Designing a minibinder against UDP-3-O-[3-hydroxymyristoyl] N-acetylglucosamine deacetylase

An exposed strand edge offers backbone hydrogen bonds, but water satisfies those too, so a binder must also fit the side chains around it. On this deacetylase from Pseudomonadota, such a strand lies beside a largely hydrophobic helix, with charged residues at the margins. All structures here are modeled, so read every effect on binding as a prediction.

Target sequence: MGMIQRGINLMLHQRTLDKPISAAGVGLHTGQRVEMTLRPASEDIGIRFRRLDIDPVQEIQANAHNVTDTKLGTTITQNDASIMTVEHLLAAFSGLGIDNAYVDIHGPEVPIMDGSAASFILLVELAGIKEQKAPKKFLRIKKKSKSRGRR

Starting binder, 89 residues: RPEVEVEPYLILSPETGQPATVIYHIEFGDDPLAVILPATAEMRAQAPDIAAELLAKVPGGAERLDEVRELVEEADEEVQEVIEEYERR

This is the structural model for those sequences.
Amino acid sequence: MGMIQRGINLMLHQRTLDKPISAAGVGLHTGQRVEMTLRPASEDIGIRFRRLDIDPVQEIQANAHNVTDTKLGTTITQNDASIMTVEHLLAAFSGLGIDNAYVDIHGPEVPIMDGSAASFILLVELAGIKEQKAPKKFLRIKKKSKSRGRR
Amino acid sequence: RPEVEVEPYLILSPETGQPATVIYHIEFGDDPLAVILPATAEMRAQAPDIAAELLAKVPGGAERLDEVRELVEEADEEVQEVIEEYERR
């Protein structure tokens, strides 16, 4: 029996990167060199993008209510700062079970390559994956949230 | 003293099966570095300088910039050979 049981949530732990990895490439929209560093983060931080090219540094949490454009790629915005082209990096984190990471970027977009998550999966594997002690968030919260709202 | 090592990875497009992205994995010191570029010759030609820029920010790396350029150029020769094989298919 190799399948994962939700009743064994104690065996499903949060994950982060083992080491930081600094990567450089070019941006799809700008054609300019873009530098990005993926960093380990503490439990329950989530995925947070930080625009290091802006003073003061702007932080953007990667969650659904910060999505502001999906037409030519996914853009997330918080306050007046945006990061473009996050979808493939986030897909790589999701596919590898990475819950917590900082993504430090010098520029307005994630380096984009071939429009797939493969490059970012490799970056994460090169940095390594570290299992943390906190459990992953429960997937069944939606059933209890219906009963939580009295009516 | 720590060695500088470079290993290339060629990523194929899942839609076309053709080379799409190259990654030059650079080992120096404690933390990995990577150069990520489209697999075209024009883009890959920038890889040595980009690698040197990354390494310059790592403690001890500023003294090894010519070395990492040469290693990336050597790695790129292997990448070019593989790309040429795909272009002949």
């Amino acid at each position: 029996m190799g399948m994962i049981q939700r009743g064994i949530n104690l065996m499903l732990h949060q994950r982060t990167l083992d080491k930081p990895i600094s990567a450089a490439g070019v941006g799809l929209h700008t054609g300019q060199r873009v530098e990005m560093t993926l960093r380990p983060a503490s439990e329950d931080i989530g995925i947070r993008f930080r625009r290091l090219d802006i003073d003061p540094v702007q932080e953007i949490q990667a969650n659904a209510h910060n999505v502001t454009d999906t037409k030519l790629g996914t853009t997330i915005t918080q306050n007046d700062a945006s990061i473009m082209t996050v979808e493939h990096l986030l897909a790589a984190f999701s596919g590898l079970g990475i819950d917590n990471a900082y993504v430090d970027i010098h520029g307005p977009e994630v380096p984009i390559m071939d429009g797939s998550a493969a490059s970012f999966i490799l970056l994460v594997e090169l940095a390594g994956i570290k299992e943390q002690k906190a459990p992953k968030k429960f997937l069944r919260i939606k059933k209890k949230s219906k009963s939580r709202g009295r009516r | 003293r720590p060695e500088v090592e470079v290993e290339p990875y060629l990523i194929l497009s899942p839609e076309t099966g053709q080379p799409a992205t190259v990654i030059y994995h650079i080992e120096f010191g404690d933390d990995p570095l990577a150069v990520i570029l489209p697999a075209t010759a024009e883009m890959r030609a920038q890889a040595p300088d980009i690698a040197a820029e990354l390494l310059a920010k790592v403690p001890g790396g500023a003294e090894r910039l010519d070395e990492v350029r040469e290693l990336v150029e050597e790695a790129d020769e292997e990448v070019q050979e593989v790309i040429e094989e795909y272009e002949r298919r």

The binder's third strand pairs with target S22 and A24. Its first two strands reach target M113, D114 and the helix from A118 to L126, while its first helix covers target A24, V26, R33 and E35. Edits always refer to the binder. Each mutant is made from and compared with the reference, the best design so far.

The first mutant is E7K/P32L. Binder E7 has no lasting hold on the target, while P32 rests against target K19 and I21 and pairs with the S22 backbone. Introducing both edits raises predicted affinity, and this becomes the reference. L32 keeps the same partners and K7 stays unengaged. Binder Y9 gains target L126, while binder D30 and D31 release target K19 and P20. Leucine may suit a strand better than proline, though neither edit is isolated.

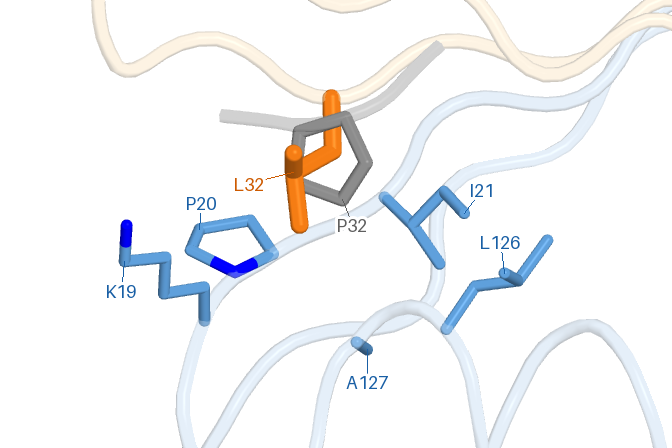
P32L is shown with the old side chain in gray, the new one in orange and target residues, including K19, I21 and L126, in blue. In every panel, a dashed line is a polar contact in that particular model; the text goes by what most predictions agree on, which may be fewer bonds.

Next is I50W, in the binder's first helix, where the isoleucine leans on target R33. Carrying I50W, the binder is improved in predicted binding, and the edit joins the reference. W50 spreads over target A24, G25, V26 and R33, and a backbone hydrogen bond to R33 appears. A broad ring probably suits the shallow surface left by alanine and glycine.

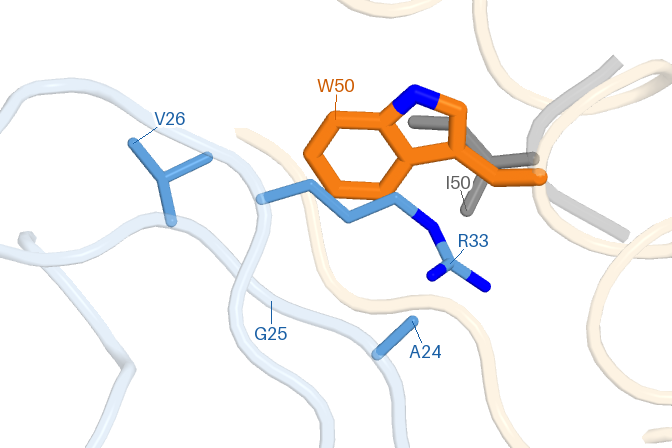
I50W is shown with target A24, G25, V26 and R33.

L32V/L54M alters the leucine beside target K19 and I21 and the one covering target A23, A24 and E35. The way I see it, the pair is a predicted loss for binding. V32 retains its partners, while M54 trades target E35 for S22. A shorter valine or a more flexible methionine could each fit less snugly.

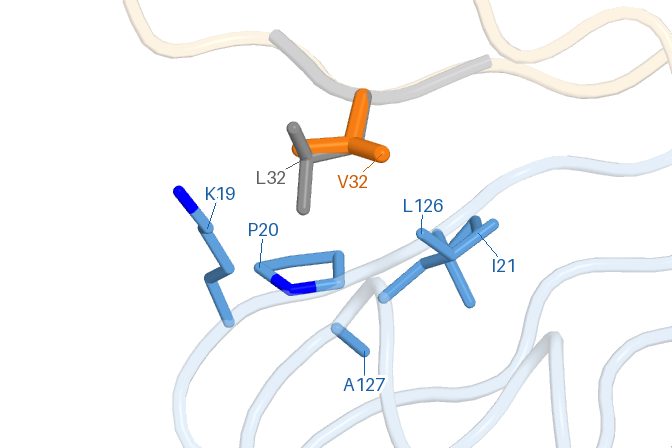
L32V is shown with target K19, P20, I21, L126 and A127.

In Y9L/I11Y/L32H/I36Y, the outgoing Y9 touches target L122 and L126, I11 touches target A118 and S119, and L32 touches target K19 and I21. Binder I36 pairs with target A24 and contacts I112 and L123. For this binder, the set severely hinders modeled binding. L9 loses target L122, Y11 shifts toward target D114, and H32 keeps its partners. Y36 hydrogen-bonds to the backbone of target S119 and L123, but binder I23 loses S119. The tyrosine may crowd the space beside the helix, though any of the edits could contribute.

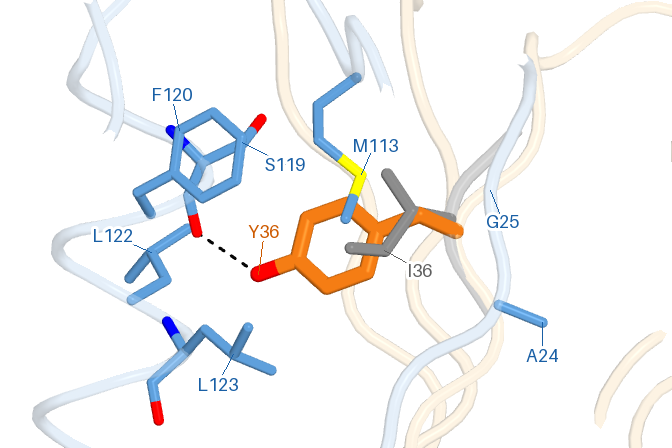
I36Y is shown with target A24, M113, S119, L122 and L123.

L33G/W50I replaces a leucine that only grazes target I21 and S22, along with the tryptophan spanning target A24 to V26 and R33. Introducing these edits sharply lowers predicted affinity. I50 reaches only target A24 and R33, and binder L54 loses target A23. Giving up the ring likely explains part of the drop, and G33, still hardly touching the target, may loosen the pairing strand.

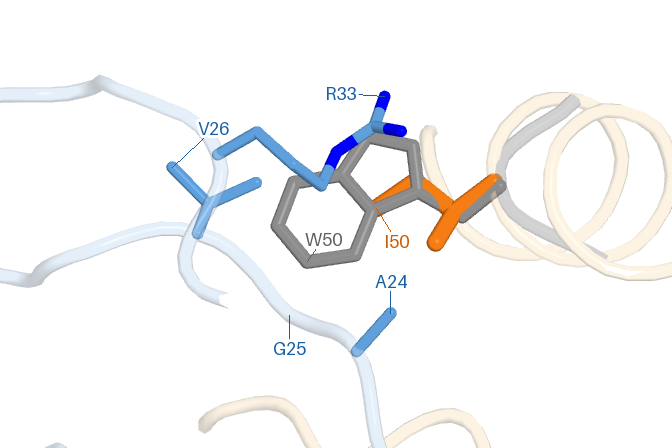
W50I is shown with target A24, G25, V26 and R33.

T21V removes the hydroxyl from a binder threonine that hydrogen-bonds to target D114. Carrying it, the binder is essentially unchanged in predicted binding, so the reference stands. V21 lies against target M113 and D114, and this nonpolar contact may offset the missing bond.

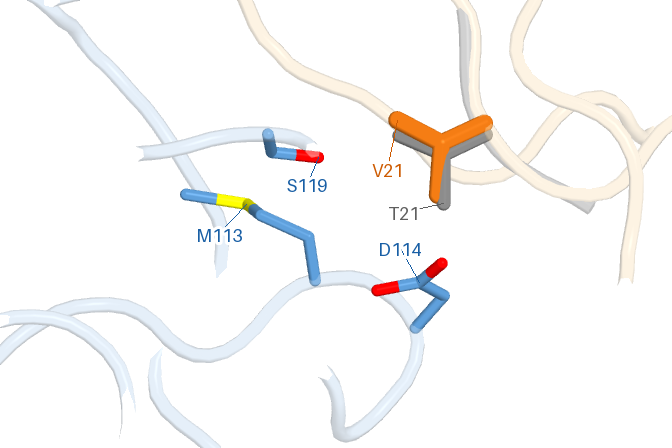
T21V is shown with target M113, D114 and S119.

I23V/W50F trims the isoleucine on target S119 and L122 and the tryptophan over target A24 to V26 and R33. As I see it, this is a computed non-event for binding, and neither edit is kept. V23 holds only target L122, while F50 preserves all the tryptophan's contacts. A smaller aromatic ring seems sufficient here.

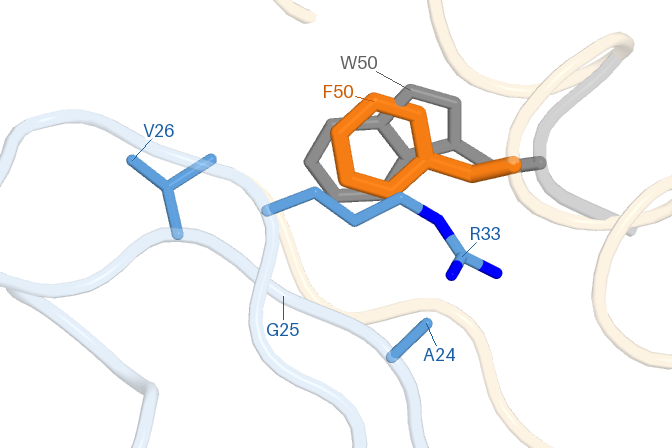
W50F is shown with target A24, G25, V26 and R33.

T21V/K57Q changes the threonine bonded to target D114 and the lysine that forms a salt bridge with target E35. For this binder, the pair is predicted to be binding-neutral. V21 again meets target M113 and D114, and Q57 hydrogen-bonds to E35. Since T21V alone makes little difference, the charge at binder position 57 appears dispensable.

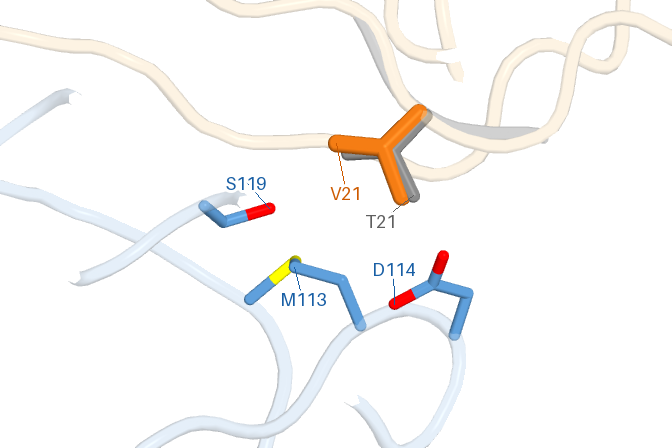
T21V is shown in this double mutant with target M113, D114 and S119.

Next comes H25M/V35L/E53I/L54G. Binder H25 sits on target L126, V35 skims target A24, E53 forms a salt bridge with target R33, and L54 covers target A23, A24 and E35. Introducing the set greatly lowers expected affinity. M25 adds target I21 and L35 remains marginal, but I53 cannot form the salt bridge and G54 abandons the leucine's patch. That uncovered surface is a plausible cause, though it is not tested alone.

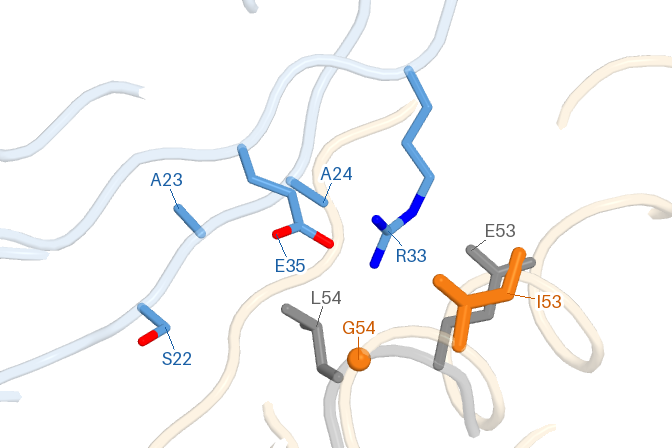
L54G and E53I are shown with target S22, A23, A24, R33 and E35.

In D30E/A34E/L37Y/K57L, the original D30 and L37 only brush target K19 and V26, and K57 pairs with target E35. Binder A34 faces target A23 and bonds to the backbone of S22 and A24. Carrying these edits, the binder is badly impaired in predicted binding. The model cannot place it reliably, so its contacts are unknown. I suspect E34, which would push a charge into a tight, nonpolar space.

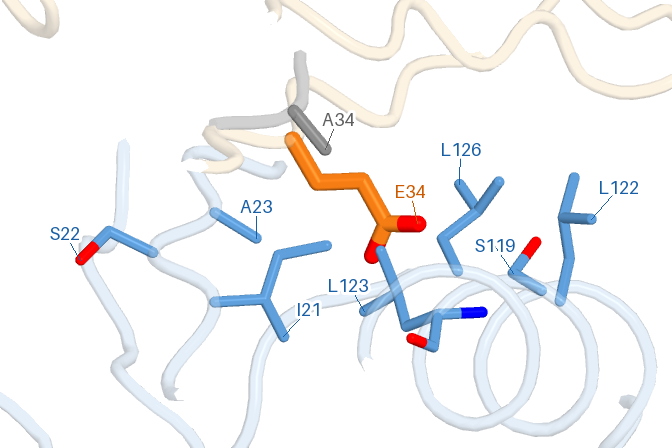
A34E, laid onto the earlier design's pose, is shown with target I21, A23, L122, L123 and L126.

L54F enlarges the binder leucine over target A23, A24 and E35. To my eye, it is a loss for modeled binding. F54 keeps those partners and adds target S22, so lost contact is not the explanation. Together with the methionine and glycine mutants, this suggests that leucine's particular size and shape matter.

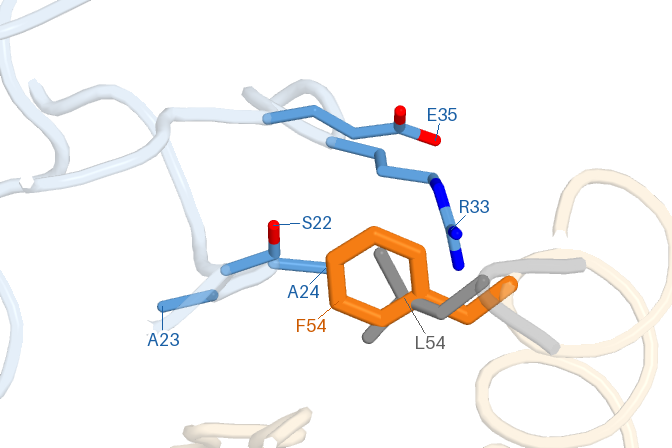
L54F is shown with target S22, A23, A24, R33 and E35.

Q46L changes a glutamine in the binder's first helix that makes no persistent contact with the target. For this binder, it is neutral in predicted binding. L46 also stays clear, so the added hydrophobicity presumably has nothing to bury against.

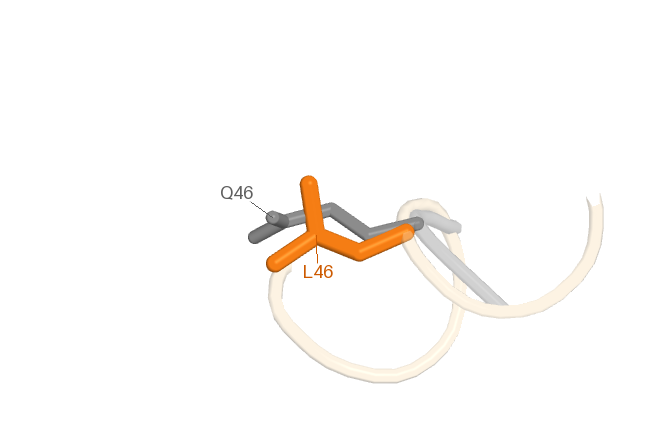
Q46L is shown, with no target residue near enough to draw.

K57N shortens the binder side chain that forms the salt bridge to target E35. Introducing it leaves predicted affinity about level. N57 scarcely reaches E35, reinforcing the impression that this ion pair adds little, perhaps because water competes for it.

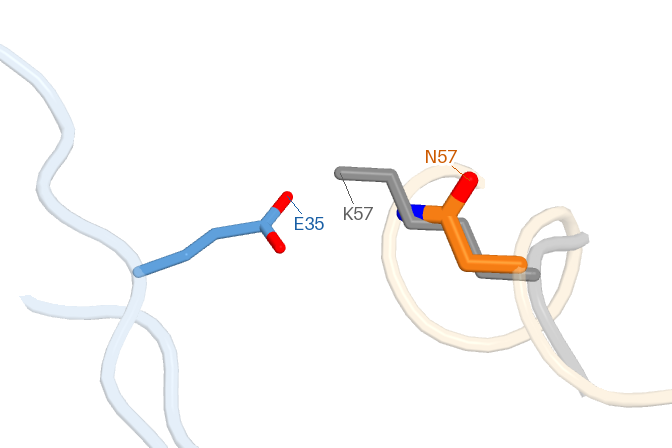
K57N is shown with target E35.

E53R reverses the charge of a binder glutamate that pairs with target R33 and lies near the like-charged target E35. Carrying it, the binder is about unchanged in computed binding. R53 still leans on R33, now positive against positive. Leaving the repulsion from E35 may compensate, or charge may simply count for little here.

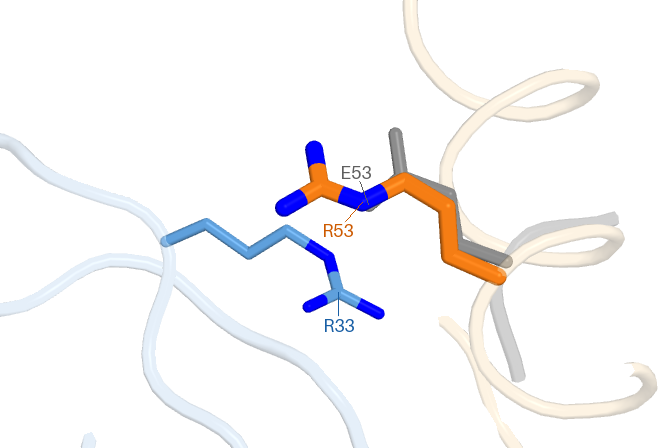
E53R is shown with target R33.

I23Q/D30S/I36Q/E53L replaces the isoleucines touching target S119 and L122 and target I112 and L123, the aspartate grazing target K19, and the glutamate paired with target R33. The way I see it, this is a heavy predicted loss for binding. No trustworthy arrangement of the complex emerges. Polar amides facing the hydrophobic helix are the likeliest culprits, although the edits cannot be separated.

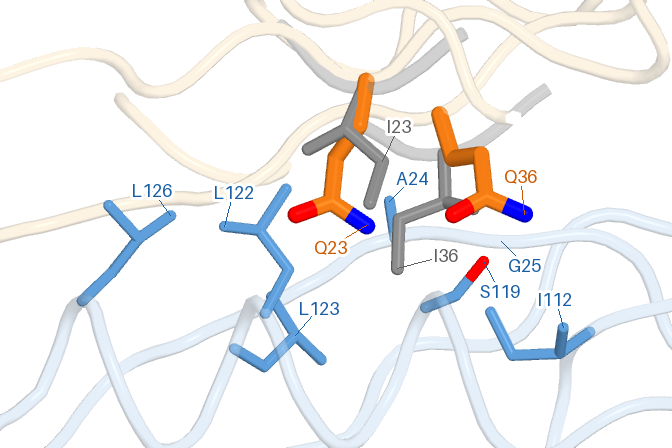
I36Q and I23Q, laid onto the earlier design's pose, are shown with target I112, S119, L122 and L123.

A34Y puts a ring where the binder's alanine faces target A23, amid the backbone bonds to target S22 and A24. For this binder, it strongly hinders predicted binding. Y34 keeps those bonds and also reaches target I21, L123 and L126. However, binder I11, I23 and L32 lose target A118, L122 and I21, respectively. The ring seems to act as a wedge, gaining contacts at its neighbors' expense.

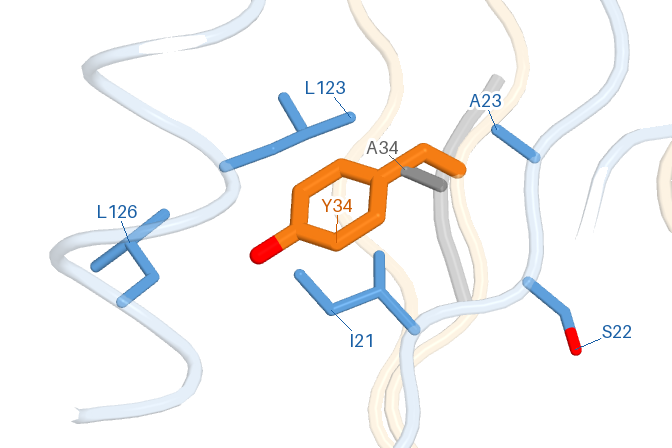
A34Y is shown with target I21, S22, A23, L123 and L126.

In I23V/D30E/D49E/E78R, the outgoing I23 contacts target S119 and L122, D30 skims target K19, and D49 and E78 stand apart from the target. Introducing the set raises predicted affinity, making this the reference. V23 keeps only target L122, E30 remains marginal, and E49 and R78 make no lasting contact. Binder E53 is no longer close to target E35, but the contacts do not really explain the gain.

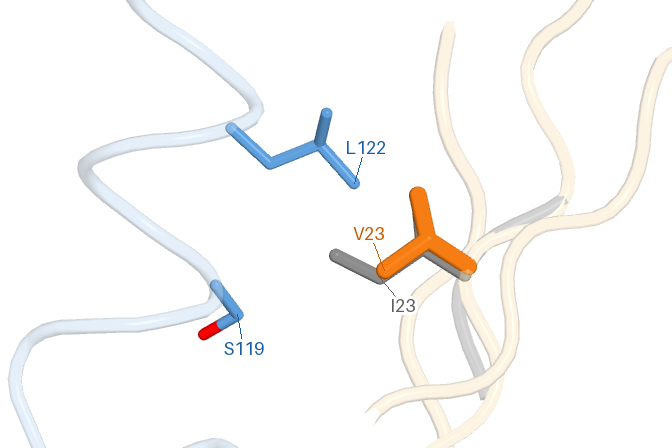
I23V is shown with target S119 and L122.

Q18L/T21V changes a binder loop glutamine that is free of the target and the threonine that now rests against target D114. Carrying both, the binder is much the same in predicted binding. L18 remains free and V21 keeps D114, probably because valine and threonine are so similar in shape.

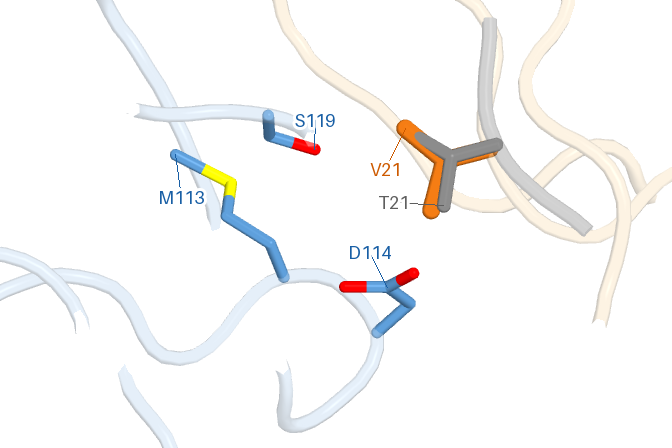
T21V is shown in this mutant with target M113, D114 and S119.

Q18L is also tried alone, on that same unengaged glutamine. As I read it, this is a non-event for expected binding, and the reference stands. L18 finds no partner, which suggests this loop position lies outside the interface.

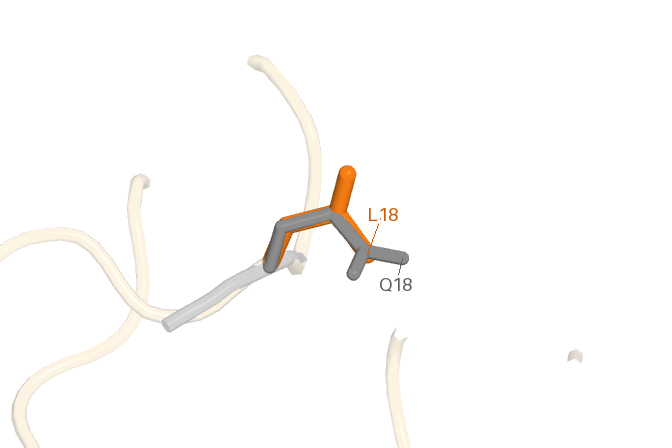
Q18L is shown, with no target residue within drawing range.

The best design overall carries E7K/I23V/D30E/P32L/D49E/I50W/E78R. It is predicted to bind far better than the start, and its interface is modeled with confidence.

Final binder: RPEVEVKPYLILSPETGQPATVVYHIEFGEDLLAVILPATAEMRAQAPEWAAELLAKVPGGAERLDEVRELVEEADERVQEVIEEYERR

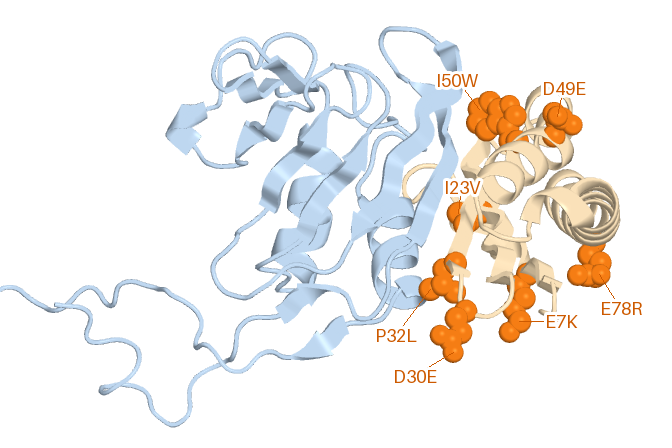
The final complex is shown with the target in pale blue, the binder in pale orange and side chains that differ from the start as orange spheres.

The predictions favor a binder that pairs its backbone with target S22 and A24 through positions 32, 34 and 36. They favor leucine at 32, a small alanine at 34 and isoleucine at 36, although the evidence at 32 and 36 comes from combined edits. Binder Y9, I11, V23 and H25 cover the target helix from A118 to L126, where a modest hydrophobic residue appears to suit position 23. Across the strand, they favor an aromatic ring at binder position 50, tryptophan or apparently phenylalanine, over target A24 to V26 and R33, with leucine beside it at 54.

The models tolerate valine at binder position 21, changes of charge at 53 and 57, and leucine at the outlying 18 and 46. They disfavor bulk at 34 and phenylalanine at 54. Less certainly, they disfavor charge at 34, polar side chains at 23 and 36, and glycine at 33 or 54. On this target, a snug nonpolar fit around the paired strand is predicted to matter more than the salt bridges at its rim.